A histidine flanked by leucine and methionine side chains marked the binding site on the target, the bacterial S23 ribosomal protein. The starting binder was a 67-residue minibinder with two helices laid across this site. Nothing was tested at the bench, and all structures and effects on binding were computed predictions.

Target sequence: MKQPASETAASQQVSLKDKPRTRHFRDLLVWQKAMTLTQELYRATEGFPKNEVFGLTAQMRRSAVSVPSNIAEGHGRLTDGNMRLFLGQARGSLYELETQIELARRLDYLQAESERDLLESCQEIGKMLNGLLAVLDR

Starting binder sequence: MTEEQRERRAELLRELEEKDAKLAEADQDLADAIAENGEADQAVNERFISAFIEYVQVEVELEEVEQ

Backbone model:
Amino acid sequence: MKQPASETAASQQVSLKDKPRTRHFRDLLVWQKAMTLTQELYRATEGFPKNEVFGLTAQMRRSAVSVPSNIAEGHGRLTDGNMRLFLGQARGSLYELETQIELARRLDYLQAESERDLLESCQEIGKMLNGLLAVLDR
Amino acid sequence: MTEEQRERRAELLRELEEKDAKLAEADQDLADAIAENGEADQAVNERFISAFIEYVQVEVELEEVEQ
């Protein structure tokens, strides 16, 4: 949960010791978008053939979950080196998912519109990750 | 926790709020640039990474004081 701006010094009476703190990766828009993509991916794969339950369905869902998981891991690291590692892994998982989405479309498991929406989400997140990684790679 | 540690913690919490606000602004600028232009330029990406690193640095110091 993101701390509201109204909790600044002018309107805040709560003791600093009493405020709960969580890791703030949940406030990052790239993480939120990755979580939404994962939810949409689970929904989109519900109608896949039953023989894919332990095949493409499981693989796509694993790749999808890995994206926000690795973003969270990169946020929680103490150094630029570790952050770069996990953001790179998030990007790798995203590219794997894109490949799997395109494969699912070619197998007629996804409607064209569903594929388009999912790929647009992947591309948006990928552009964010690529720009951040380019800075970290300098 | 000593009184000195409590005072340091209070200072770090104020800094964390400031860095959080800066990070949230850079985060929104990054998301807006991608949504509007299909990409973010180098300055936008650098502001996000800089704001993120500053936030994490304060977070680490805070955890150390609270240990």

The binder's first helix ran past target L16, L28, L29 and M128, and its second covered target L132, V135 and L136 before reaching the histidine, H75. Each variant was made from, and compared with, the best design up to that point, called the reference. All changes were in the binder.

The first variant carried E63->N, at a second-helix glutamate with no lasting target contact. The modelled interaction was essentially unchanged, and the starting design remained the reference. The asparagine only grazed target R21, suggesting that the position was too peripheral to matter much.

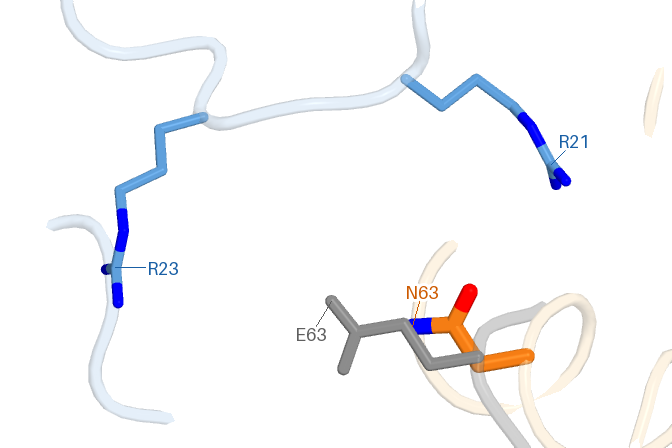
Binder E63->N near target R21 and R23, with the old side chain in gray, the new one in orange and target residues in blue. Only one of the repeated predictions is pictured each time, with dashes for its possible hydrogen bonds; the text counts only contacts that most of the models share.

Y55->W enlarged a second-helix aromatic residue that rested against target H24. The change was predicted to be harmful and was dropped. The binder could no longer be placed reliably, so the cause was uncertain, although the indole may have been too bulky for the space beside that histidine.

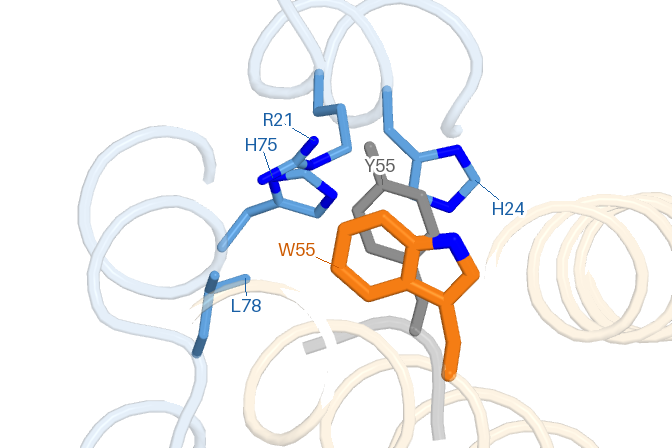
Binder Y55->W with target R21, H24, H75 and L78.

L23->K and L62->H together replaced a first-helix leucine touching target L28 and a second-helix leucine touching target R21. The modelled interaction got weaker, and neither was kept. No dependable binding geometry emerged. A charge beside target L28 could have been unfavorable, but the two changes were not tried separately.

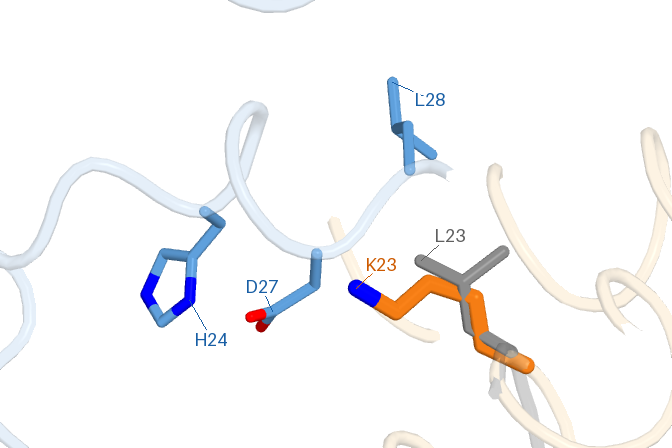
Binder L23->K with target H24, D27 and L28.

D27->V altered a first-helix aspartate that lay against target L28 and L29 and hydrogen-bonded to the backbone of L29. It was predicted to be very harmful and was rejected. The complex was left poorly defined. Valine can pack against leucines but cannot accept a hydrogen bond through its side chain, so loss of the backbone bond was the likely cost.

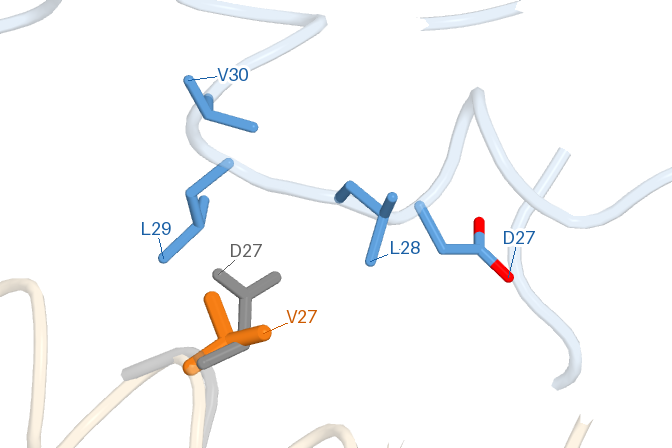
Binder D27->V, laid onto the earlier design's pose, with target D27, L28, L29 and V30.

With Y55->N, the tyrosine against target H24 became a small amide. This was predicted to be harmless, though with no gain the reference stayed. The asparagine still touched target H24 and also hydrogen-bonded to it. Position 55 apparently did not need a ring, and tolerated a smaller polar group better than a larger aromatic one.

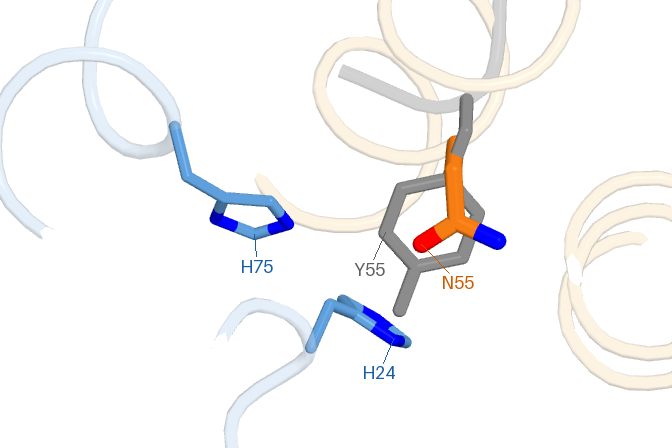
Binder Y55->N with target H24 and H75.

The next variant combined D27->Y, at the aspartate bonded to the target L29 backbone, with E46->W, at a second-helix glutamate that touched target V135 and formed a salt bridge with target R138. The modelled interaction became much weaker, and the pair was discarded. No trustworthy placement was found. Both changes traded a carboxylate with a defined partner for a large ring, and either or both could have been responsible.

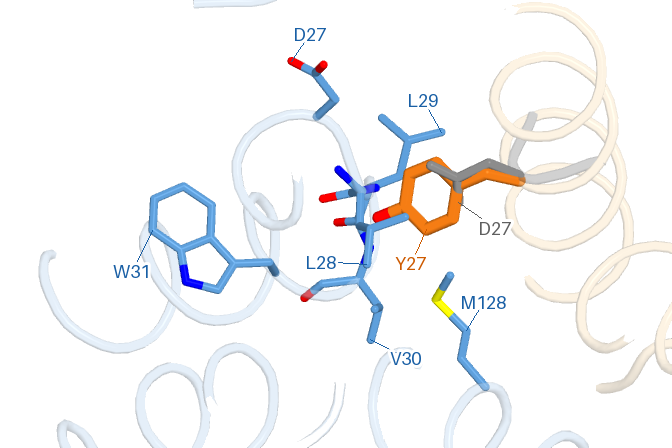
Binder D27->Y, superimposed on the earlier design's pose, with target residues including L28, L29, W31 and M128.

F48->V shrank a second-helix phenylalanine that spanned target L28 and L132. The result was a weaker modelled interaction, so phenylalanine was retained. The new contacts could not be established, but valine was probably too short to bridge two leucines from different segments of the target.

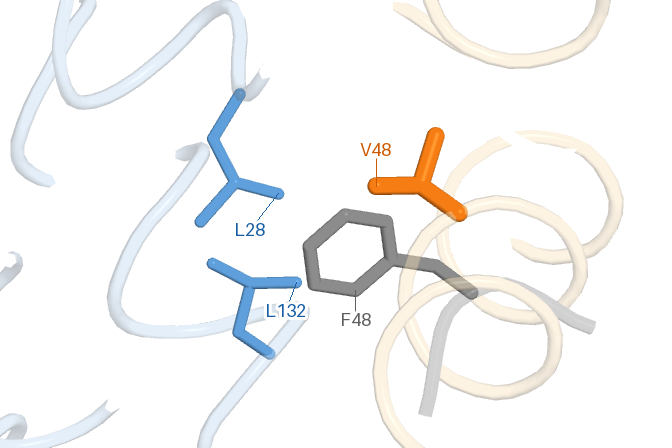
Binder F48->V with target L28 and L132.

G38->Y changed the glycine in the binder's connecting loop, whose backbone hydrogen-bonded to target K127, while F52->Q replaced a second-helix ring lying on target H75 and M83. Together they were predicted to be very harmful and were not adopted. The binder's position became uncertain. Tyrosine may have strained a turn suited to glycine, and glutamine may have covered the target less well than a ring, but their shares could not be separated.

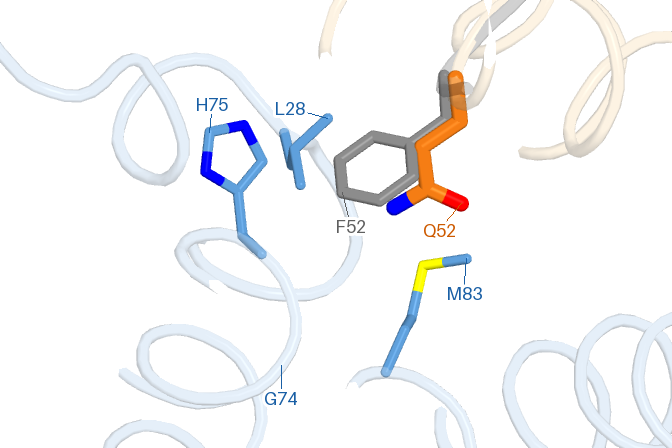
Binder F52->Q, laid onto the earlier design's pose, with target L28, G74, H75 and M83.

Q28->F, at a first-helix glutamine that just brushed target L29, was paired with F48->S, at the ring between target L28 and L132. The modelled interaction weakened sharply, and the reference stood. No clear binding mode remained. Loss of nonpolar bulk at position 48 would fit the earlier valine result, though the added phenylalanine might also have contributed.

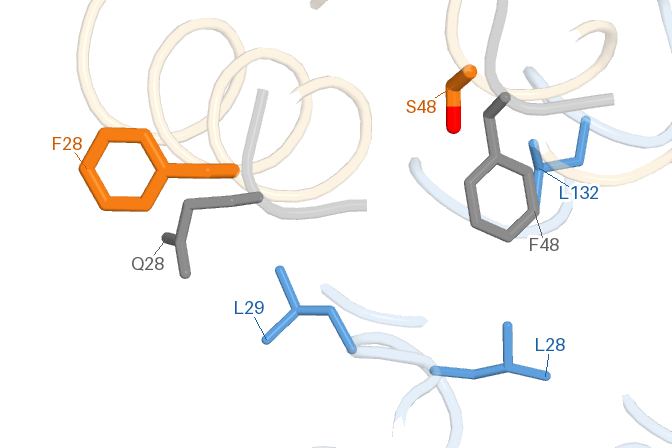
Binder F48->S and Q28->F with target L28, L29 and L132.

E46->F, made alone, replaced the glutamate that met target V135 and R138. The prediction was that it would be harmful, and it was set aside. Although no reliable structure showed the new contacts, phenylalanine cannot form a salt bridge, and extra nonpolar surface presumably did not make up for the lost pairing with the arginine.

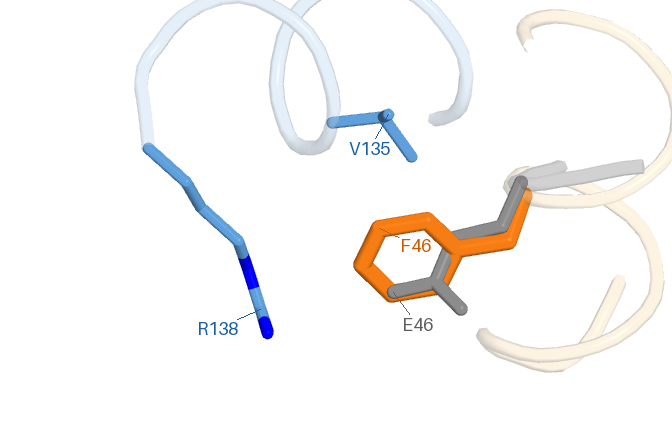
Binder E46->F with target V135 and R138.

I53->G removed a second-helix side chain that leaned on target D80. The modelled interaction stayed about the same, and the change was not carried forward. Glycine made no persistent contact. Elsewhere, binder L62 lost its contact with target R21, and binder R9 no longer held its like charge near that arginine. These shifts may have offset each other, or the isoleucine may simply have gained little from touching an aspartate.

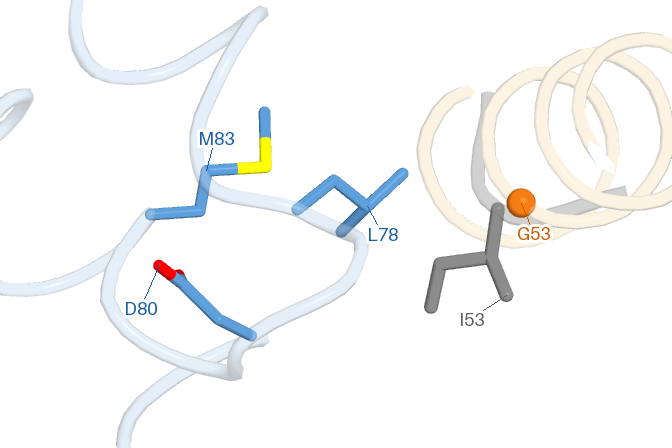
Binder I53->G with target L78, D80 and M83.

A24->L enlarged a first-helix alanine that had no consistent target contact. The modelled interaction got weaker, so alanine stayed. The variant had no well-defined placement, and the contacts did not explain the loss. One possibility was that leucine crowded the nearby target D27.

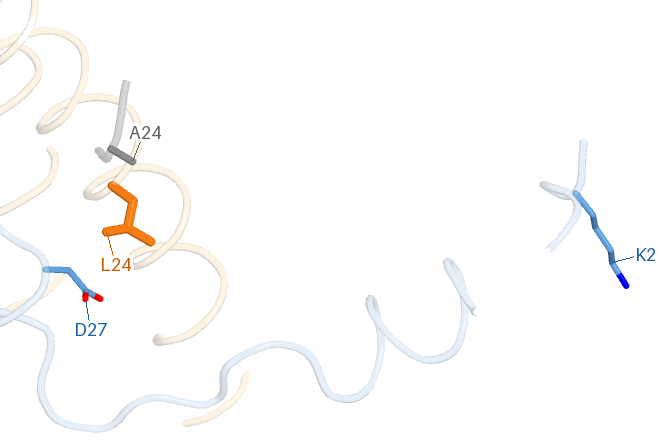
Binder A24->L with target K2 and D27.

I34->V trimmed one carbon from a residue late in the first helix that lay against target E124 and K127. This was predicted to be helpful, and the variant became the reference. Valine kept both contacts and added target M128, while the backbone bond from binder G38 to target K127 disappeared. The shorter side chain may have let the helix settle closer to the methionine.

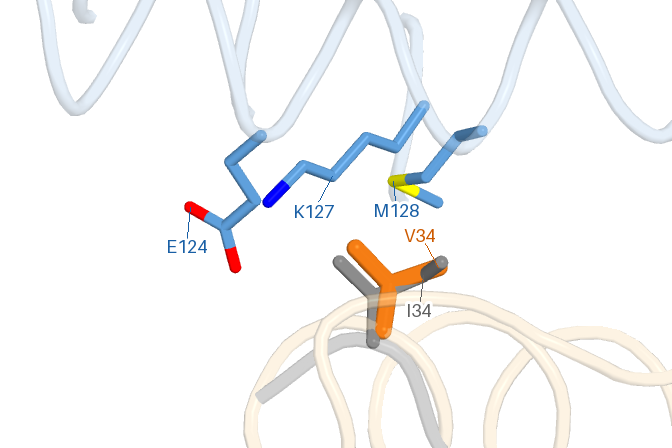
Binder I34->V with target E124, K127 and M128.

F52->W enlarged the ring that, in this reference, touched target H75, L78 and M83. The modelled interaction got much stronger, and the change joined V34 in a new reference. Tryptophan kept those contacts, reached target L28 and L87, and hydrogen-bonded to H75. Binder Y55 and V56 also came against target H75, and binder L23 against target L28. The indole probably suited this pocket because it offered a broad nonpolar face to the leucines and methionine along with an NH for the histidine.

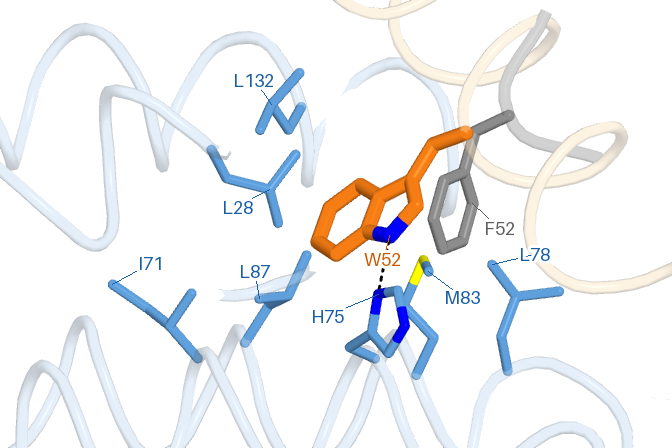
Binder F52->W with target L28, I71, H75, L78, M83, L87 and L132.

R6->H, at a first-helix arginine without stable target contacts, was combined with W52->Y, at the tryptophan in the pocket around target H75. The pair was predicted to be very harmful and was rejected. Binder H6 also stayed clear of the target. Tyrosine hydrogen-bonded to target H75 and touched L28 and M83, but did not reach L78 or L87, and binder L23, I53 and Y55 lost contacts with target L28, L78 and H75, respectively. The smaller ring was the likelier cause, suggesting that the hydrogen bond alone was insufficient, although an effect of R6->H was not excluded.

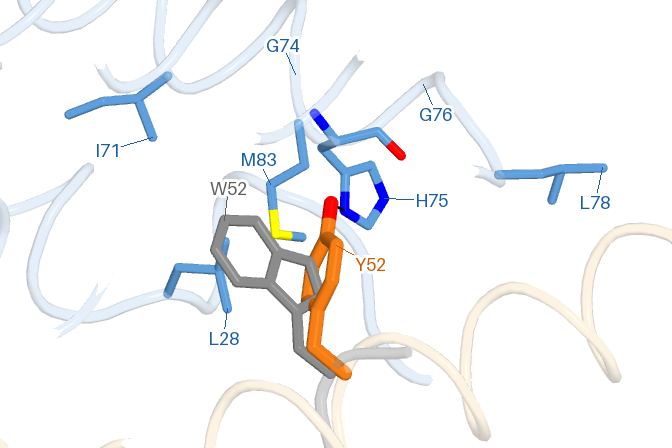
Binder W52->Y with target residues including L28, H75, L78 and M83.

E63->N was tried again, now alongside V34 and W52, where the glutamate still lacked a steady partner. It was predicted to be neutral and was not retained. As before, the asparagine made only glancing contact with target R21, probably too little to count.

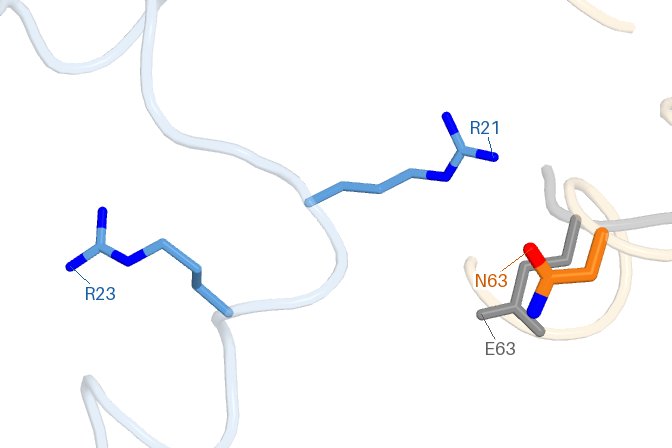
Binder E63->N with target R21 and R23.

L30->H replaced a first-helix leucine on target M128 and L132, and I49->V shortened a second-helix isoleucine on target L132, V135 and L136. The modelled interaction got stronger, and both changes entered the reference. Each new residue kept the partners of the old one, while binder L23 lost its contact with target L28. The contacts thus did not explain the gain. A subtle improvement in fit around target L132 was possible, but neither change could be credited alone.

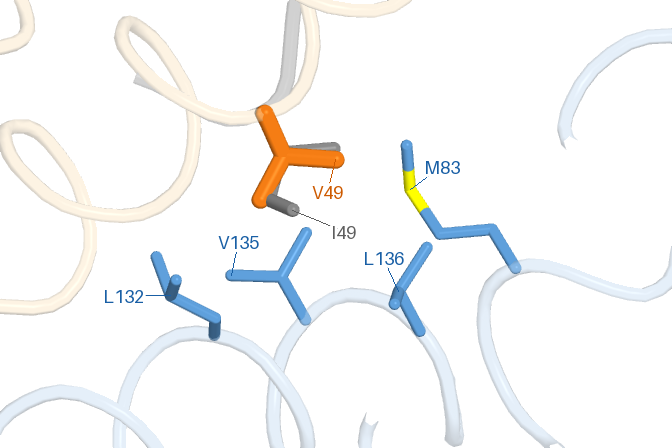
Binder I49->V with target M83, L132, V135 and L136.

The best design overall carried L30->H, I34->V, I49->V and F52->W. Its interface was predicted with confidence, and its modelled interaction was much stronger than that of the starting binder.

Final binder sequence: MTEEQRERRAELLRELEEKDAKLAEADQDHADAVAENGEADQAVNERFVSAWIEYVQVEVELEEVEQ

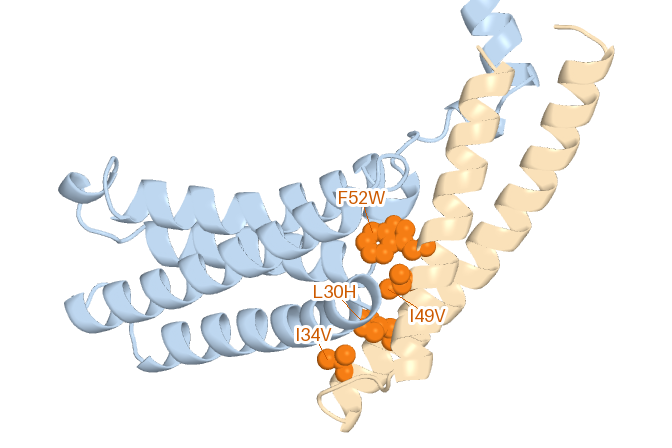
The whole final complex, with the target in pale blue, the binder in pale orange and the side chains that differ from the start as orange spheres.

Against this target, the predictions favored an aromatic center supported by two carboxylates. At binder position 52 they preferred tryptophan, which reached target L28, M83 and L87 while hydrogen-bonding to H75, and at position 48 a phenylalanine spanning target L28 and L132. They favored aspartate at binder position 27, bonded to the target L29 backbone, and glutamate at position 46, paired with target R138. Along the target helix bearing M128 and L132, they favored a compact valine at binder position 34 and, as a pair, histidine at 30 with valine at 49. Binder positions 53, 55 and 63 were more forgiving, accepting glycine at the first and asparagine at the other two.

The predictions disfavored replacing either carboxylate with a nonpolar or aromatic group, shrinking the side chain at binder position 48, and adding bulk at 24 or 55. Smaller residues at 52, and lysine at 23 together with histidine at 62, were also disfavored, though that evidence came only from paired changes.